An arginine stands at the edge of this binding site, its long, charged side chain lying where an exposed loop meets a helix lined with leucine, valine and isoleucine. It belongs to the target, an HTH merR-type domain-containing protein.

Target sequence: MLDPGSNRELPPIPAKRYFTIGEVSELCDVKPHVLRYWETEFPSLEPVKRRGNRRYYQRHDVLMVRQIRGLLYEQGYTIGGARLRLEGDGAKSESALSNQIIKQVRMELEEVLQLLRR

The binder is a helical miniprotein of 83 residues.

Starting sequence: HKEEEEKKEKDRKEGEETIEFLIPAFSKGEITKKYAEMLLNVAKKSSLEVKKAILQILYLFLDLNPELEDVVEETEKEVEAAQ

Predicted structure:
């Protein structure tokens, strides 16, 4: 369980602006019907609708799905517990999501630096 | 050949200095259009690999700061033109 399908074993998220639910399913190892359920349970997980009224996830949504997956399947949180951990009322929930994005940005900036030095 | 190589080295070093400045700025949570434009400028002067890596970073910012739409679109054009 910890080896296959863990968050640290998931593939790199490609440089795309929008992801279909099928792509997110593959990138996060979460079935599409589960993703749809999480959309109803986690207000911050809000895919956008584009041409053809099709549901698309953005890159930060993919990161959030991975975090939800870890909380529920690796750390044993209930849905309500995970929601409280991620969203809470107000700035703390948004601050936690922003901190994850900031950490990801820092890691990716360091990767750019490595590419420039190579 | 030699002037082209000197320009590439200058652009690379300038890009390194820009990224080294931006790491602490972004770590403090400052996601501004000015800083995104600095990333775009590095991308313009860099390899396809670097352009793609920068675009990936800019996609993380877009939902948090819609003002960045034009910078993201211009960066997308840089990647497309380099492919």
């Amino acid at each position: 369980m910890l080896d296959p399908g863990s968050n640290r074993e998931l593939p790199p998220i490609p440089a795309k602006r929008y992801f279909t639910i099928g792509e997110v399913s593959e990138l996060c190892d979460v079935k599409p019907h589960v993703l749809r359920y999480w959309e109803t349970e986690f207000p911050s997980l809000e895919p956008v609708k584009r041409r053809g009224n099709r549901r698309y996830y953005q890159r930060h949504d993919v990161l959030m799905v991975r975090q939800i997956r870890g909380l529920l399947y690796e750390q044993g949180y209930t849905i309500g517990g995970a929601r409280l951990r991620l969203e809470g009322d107000g700035a703390k929930s948004e601050s936690a999501l922003s901190n994850q994005i900031i950490k990801q940005v820092r890691m990716e900036l360091e990767e750019v630096l490595q590419l420039l030095r190579r | 050949h030699k002037e082209e190589e000197e320009k590439k080295e200058k652009d690379r070093k300038e890009g390194e200095e820009t990224i080294e400045f931006l790491i602490p700025a972004f770590s403090k949570g400052e996601i501004t259009k000015k800083y995104a434009e600095m990333l775009l400028n590095v991308a313009k002067k860099s390899s396809l690999e670097v352009k793609k890596a920068i675009l990936q970073i800019l996609y993380l910012f877009l939902d948090l700061n819609p003002e960045l739409e034009d910078v993201v679109e211009e960066t997308e054009k840089e990647v497309e033109a380099a492919q």

Nothing here is measured in a laboratory: structures and outcomes alike are computed predictions.

Binder helices 1 and 3 lie against the target's long helix, covering V105, L109, V112, L113 and L116. Helix 3 also reaches a more polar patch of the target, formed by that arginine, R59, its neighbours Q58 and H60, and the loop from A15 to R17. Each step makes a pair of replacements in the binder and is compared with the working design, the best variant up to that point.

In step 1, the variant with I19Y and G29I is predicted to have lower affinity. Binder I19, in helix 1, sits among target L109, V112 and L113, while the binder's loop residue G29 only grazes target I102. The variant cannot be placed reliably on the target, so its contacts are unknown. Tyrosine may be too bulky for the space, or the loop may need the flexibility of glycine.

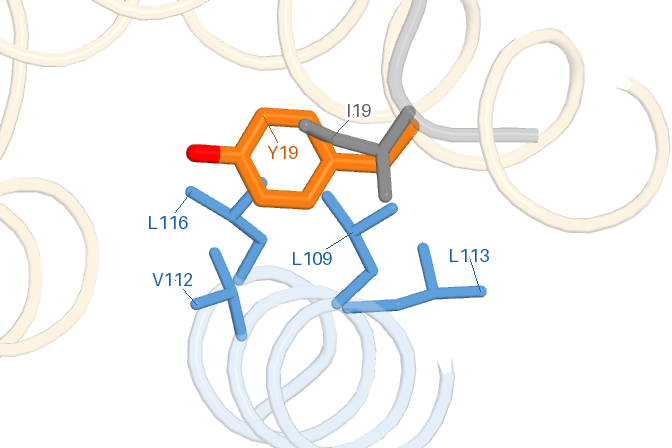
Replacement I19Y, with the old side chain in gray, the new one in orange, and target L109, V112, L113 and L116 in blue. Throughout, dashed lines are the polar contacts of just the one model drawn; the description keeps to bonds found in a majority of the models.

In step 2, with A53W and Y59N, the modelled interaction loses strength against the working design. Both positions are in binder helix 3, where A53 lies just within reach of target V112 and L115, and Y59 rests along target A15, K16 and R17. No dependable structure emerges for the new complex. Tryptophan could crowd the helices, and asparagine offers the target loop much less surface than an aromatic ring.

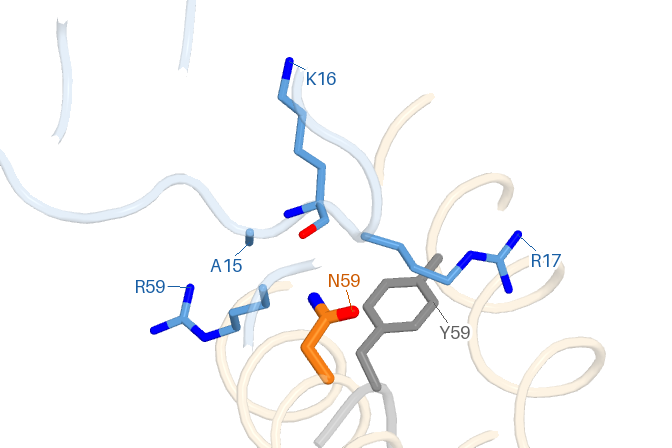
Replacement Y59N beside target A15, K16, R17 and R59.

Once D63E and L64I are introduced in step 3, the predicted interaction weakens. Binder D63, in helix 3, forms hydrogen bonds with target Q58 and H60. Glutamate keeps the charge but is one methylene longer, and it lies against target R59 without those bonds. Binder I64 meets target I101 as leucine did, which suggests, without proving, that position 63 is the source of the loss.

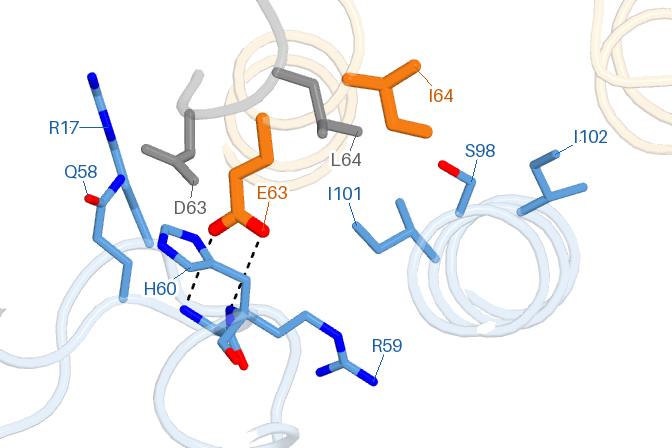
Replacements D63E and L64I among target Q58, R59, H60 and I101.

Step 4, Y59Q with D63Q, seems to hurt predicted binding. Binder Q59 has no lasting hold on the target loop that tyrosine covered, and binder Q63 trades the bonds to target Q58 and H60 for contact with target I101. Binder Q56 also slips off target A15. Two flexible polar side chains appear to be poor substitutes for a broad ring and a short acid.

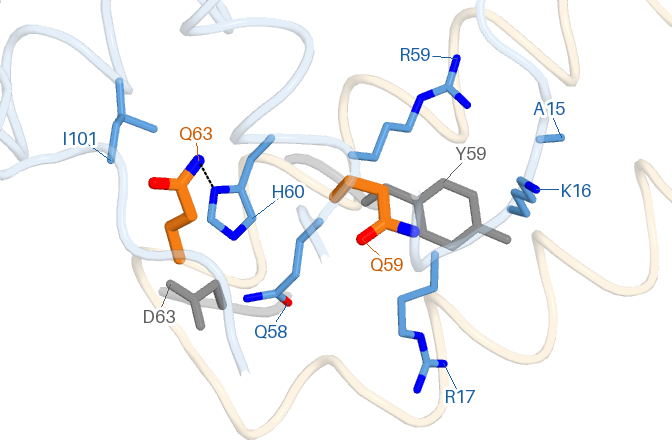
Replacements Y59Q and D63Q with target A15 to R17, Q58 to H60, and I101.

The variant in step 5, I23L with E69F, is computed to lower affinity. In binder helix 1, leucine touches the same target residues as isoleucine: R106, L109 and E110. In helix 4, phenylalanine gives up the salt bridge between binder E69 and target R17 and only brushes the arginine. Elsewhere, binder Q56 and Y59 lose target A15 and K16 respectively, and binder D63 loses its hydrogen bond to target H60. The missing charge pair is a plausible cause, though it is not tested alone.

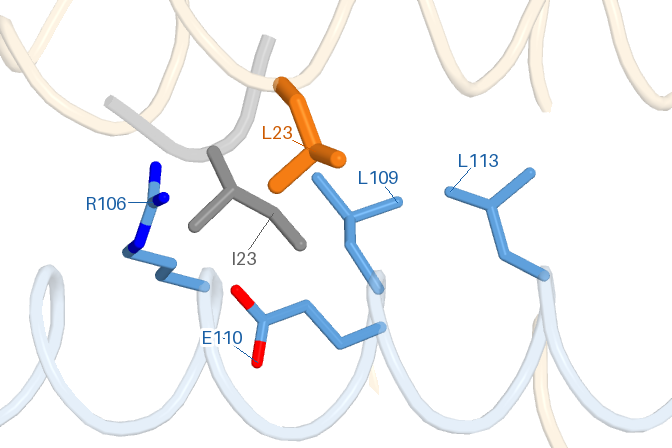
Replacement I23L against target R106, L109, E110 and L113.

In step 6, the V50I and Q56I variant keeps roughly the predicted strength of the working design. Both lie in binder helix 3. The slightly larger I50 still covers target L115 and L116, and I56 retains target A15 and R59 while reaching target E108. Binder E16 loses touch with target L116. The exchange brings no clear gain and is not kept.

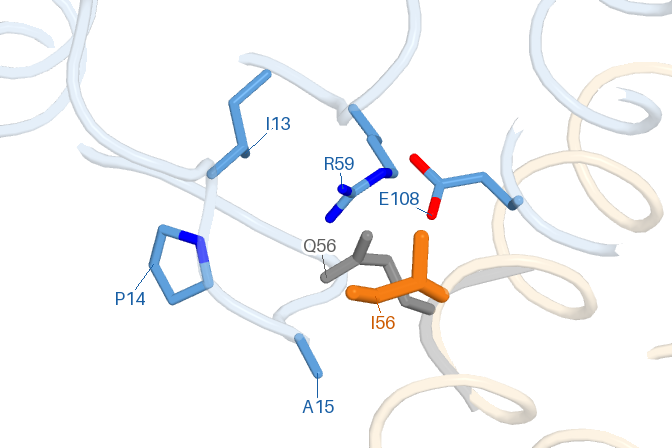
Replacement Q56I near target A15, R59 and E108.

With Q56G and D63L in place for step 7, the computed interaction persists at about the same strength. Glycine leaves only glancing contact with target A15, R59 and E108. Binder L63 cannot make the hydrogen bonds of aspartate, but it settles against target H60 and I101. Nonpolar contact may compensate for the lost bonds, and the glutamine at binder position 56 appears dispensable in this pairing.

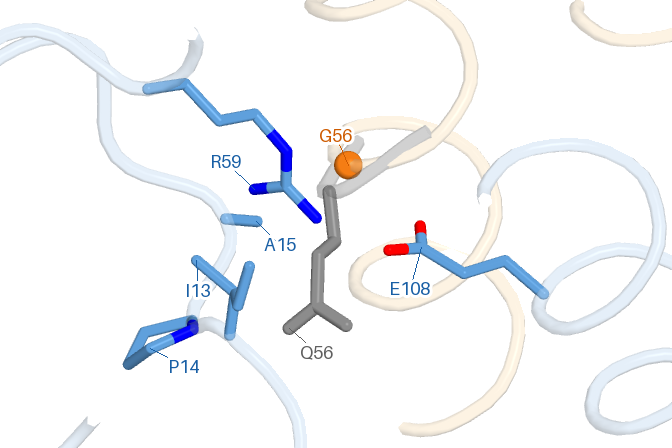
Replacement Q56G with target I13 to A15, R59 and E108.

Step 8, E20K with Q56N, looks neutral for predicted binding. In binder helix 1, lysine keeps contact with target L113 but turns the salt bridge with target R117 into a meeting of like charges, and binder E16 pairs with that arginine instead. Binder N56 stays against target A15 and R59 and adds a hydrogen bond to the latter. Gains and losses may cancel, or each may be small. The working design is unchanged.

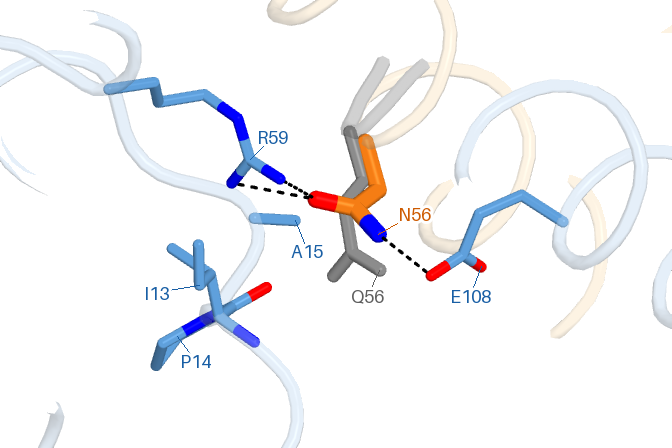
Replacement Q56N beside target A15, R59 and E108.

The step 9 variant, S46P with E49F, is expected to leave affinity about the same. Binder position 46, in a loop, skims target L116 as either serine or proline. In helix 3, phenylalanine gives up the salt bridge from binder E49 to target R118 and most of the contact with target L115. This end of the interface therefore seems tolerant: a salt bridge can be present without contributing much.

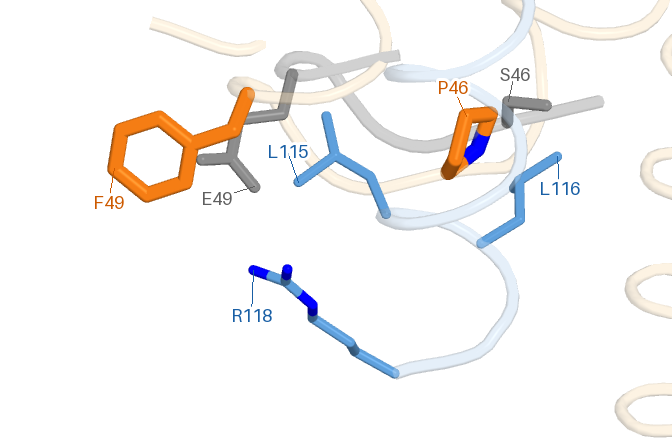
Replacements S46P and E49F near target L115, L116 and R118.

In step 10, with Q56F and I57Y, the modelled interaction loses a great deal of strength. Binder I57 sits in the middle of helix 3 against target V105, E108 and L109, and its neighbour Q56 faces target A15 and R59. The variant has no trustworthy bound arrangement. Two adjacent aromatic rings probably exceed the room available, although the blame cannot be divided between them.

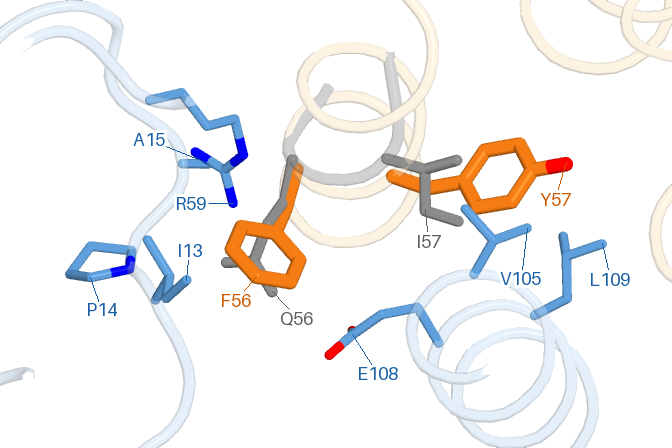
Replacements Q56F and I57Y with target A15, R59, V105, E108 and L109.

After I19T and E20R are introduced in step 11, predicted binding is essentially unaltered. Threonine, branched like isoleucine but smaller, still meets target L109, V112 and L113, and binder L39 now reaches target L109 too. Binder R20 leaves target L113 and puts a positive charge near target R117. Binder E16 again takes over the salt bridge, while losing target L116. Neighbouring residues seem able to absorb these replacements, but neither is carried forward.

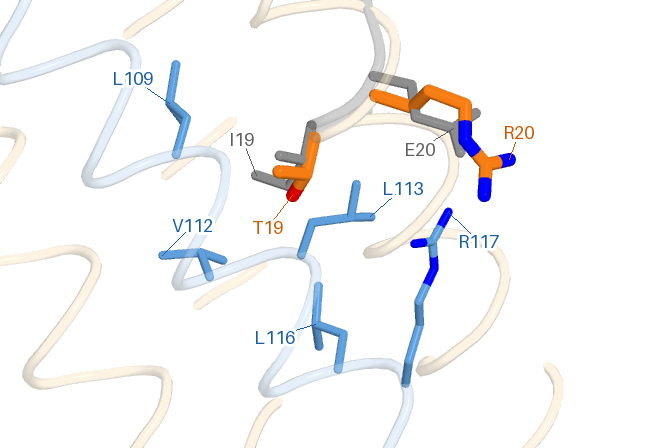
Replacements I19T and E20R along target L109, V112, L113, L116 and R117.

Step 12, V50W with L60Y, appears to hurt computed binding severely. Binder V50 lies against target L115 and L116, and L60, further along helix 3, fits between target R59, I101, Q104 and V105. The new complex is too uncertain for contacts to be read. Both replacements enlarge side chains already pressed against the target, so crowding is a reasonable inference.

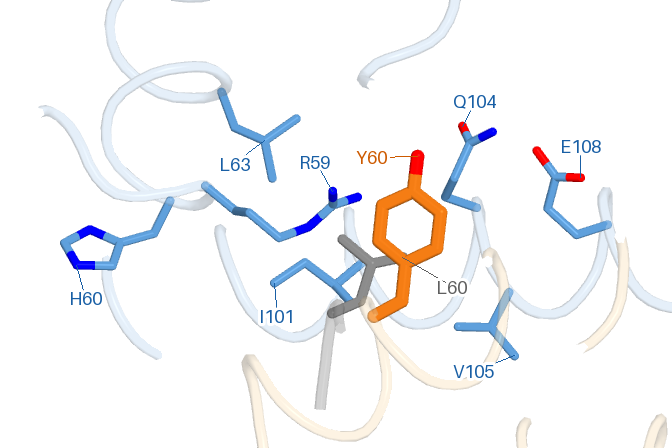
Replacement L60Y among target R59, H60, L63, I101, Q104, V105 and E108.

In step 13, the G29L and Q56E variant is predicted to reduce affinity. Glutamate at binder position 56 might seem a natural partner for target R59, but no reliable structure shows such a pair. As in step 1, the binder also loses the loop glycine near target I102. That shared feature suggests the loop prefers glycine, though neither step isolates it.

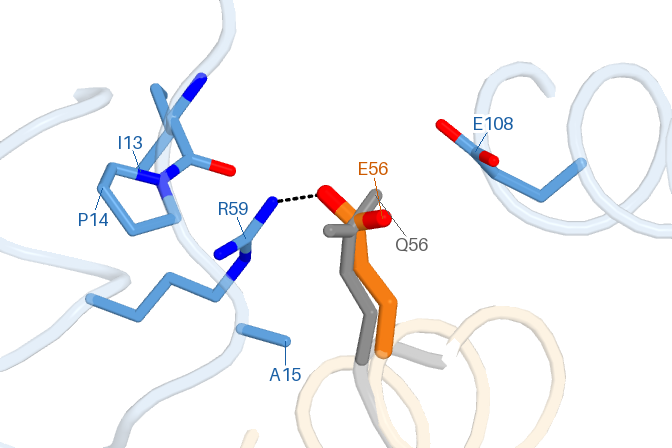
Replacement Q56E near target A15, R59 and E108.

In step 14, with F26I and Q56N, the predicted interaction gains strength over the working design. In binder helix 1, isoleucine covers target V105 and L109 as phenylalanine did, with less bulk. Binder N56 again forms a hydrogen bond to target R59, and binder L60 gains contact with target L63. The smaller residue at position 26 may let the binder seat more closely, or the new bond may give a benefit that E20K masked in step 8. Both replacements enter the working design.

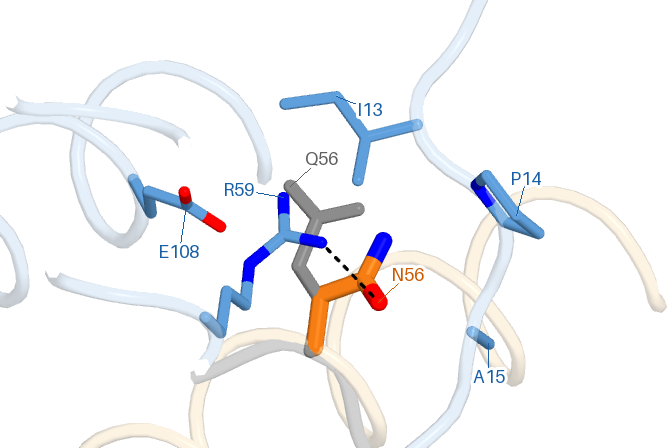
Replacement Q56N with target I13, P14, A15, R59 and E108.

Once L60N and L64D are added in step 15, the modelled interaction weakens. Binder L60 is by now surrounded by target R59, H60, L63, Q104, V105 and E108. Asparagine bonds to target R59 and E108 and touches target I101 and V105, but covers less of the pocket. Binder D64 loses leucine's contact with target S98 and I101. Nearby, binder Y59 leaves target R59, and binder D63 loses its bonds to target Q58 and the backbone of target H60. New hydrogen bonds apparently do not repay the lost contacts, and both leucines stay.

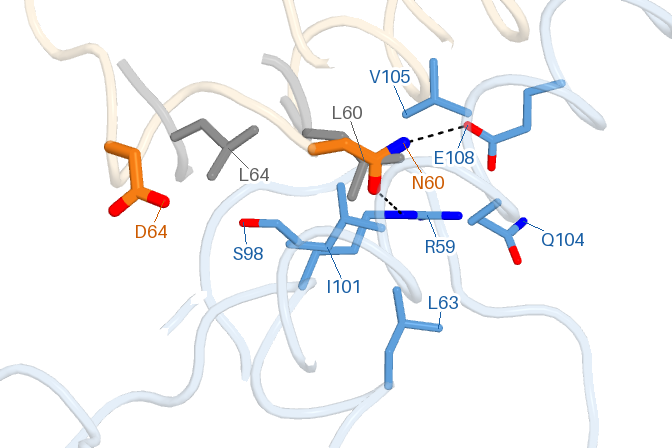
Replacements L60N and L64D among target R59, L63, S98, I101, V105 and E108.

Step 16, I23H with D63S, seems to help predicted binding. Histidine preserves contact with target R106 and L109 and forms a hydrogen bond to target E110, which isoleucine could only touch. Serine keeps a hydrogen bond to target H60 while giving up target Q58. Binder S27 now meets target R106, and binder E16 exchanges target L113 and L116 for a salt bridge with target R117. A polar ring plausibly suits a leucine flanked by charges, but the credit belongs to the pair, and both are kept.

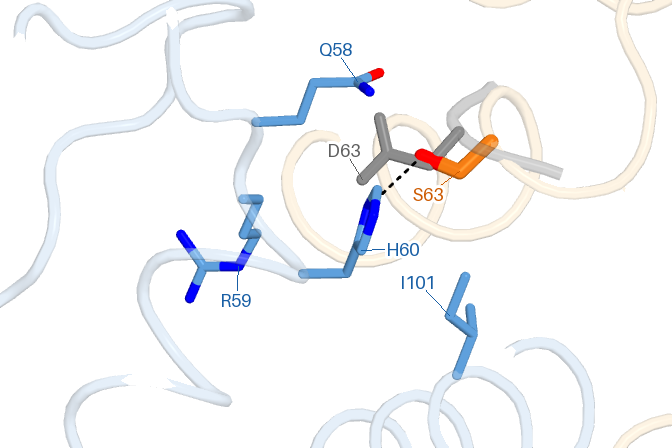
Replacement D63S beside target Q58, R59, H60 and I101.

The best design of the series carries I23H, F26I, Q56N and D63S. Its interface is modelled with confidence, and its predicted binding ranks far above that of the start.

Final sequence: HKEEEEKKEKDRKEGEETIEFLHPAISKGEITKKYAEMLLNVAKKSSLEVKKAILNILYLFLSLNPELEDVVEETEKEVEAAQ

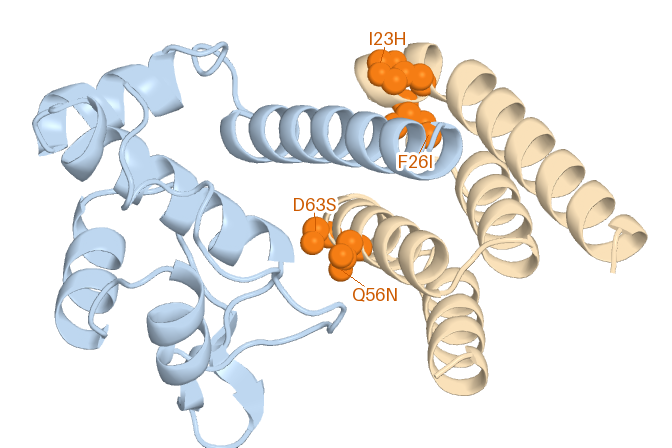
The final complex, with the target in pale blue, the binder in pale orange, and the side chains that differ from the start as orange spheres.

Against this target, the predictions favor a core of medium-sized, mostly aliphatic side chains. Binder I19, I26, V50, I54, I57, L60 and L64, together with F61, cover the target helix from I101 to L116, and threonine is tolerated at position 19. Pairs that put large aromatic rings at binder positions 19, 50, 53, 56, 57 or 60 fare worse, as do those that remove G29 or make positions 60 and 64 polar.

Around that core, the predictions favor compact hydrogen-bonding residues: binder H23 for target E110, binder N56 for target R59, and binder S63 for target H60. Leucine is tolerated at binder position 63, whereas glutamate and glutamine, which lose target H60, appear only in poorer variants. The target loop from A15 to R17 seems best served by the binder's aromatic Y59 and acidic E69, while the charges at binder positions 20 and 49 are more negotiable. Because every replacement is made with a partner, these preferences are best supported in the combinations described.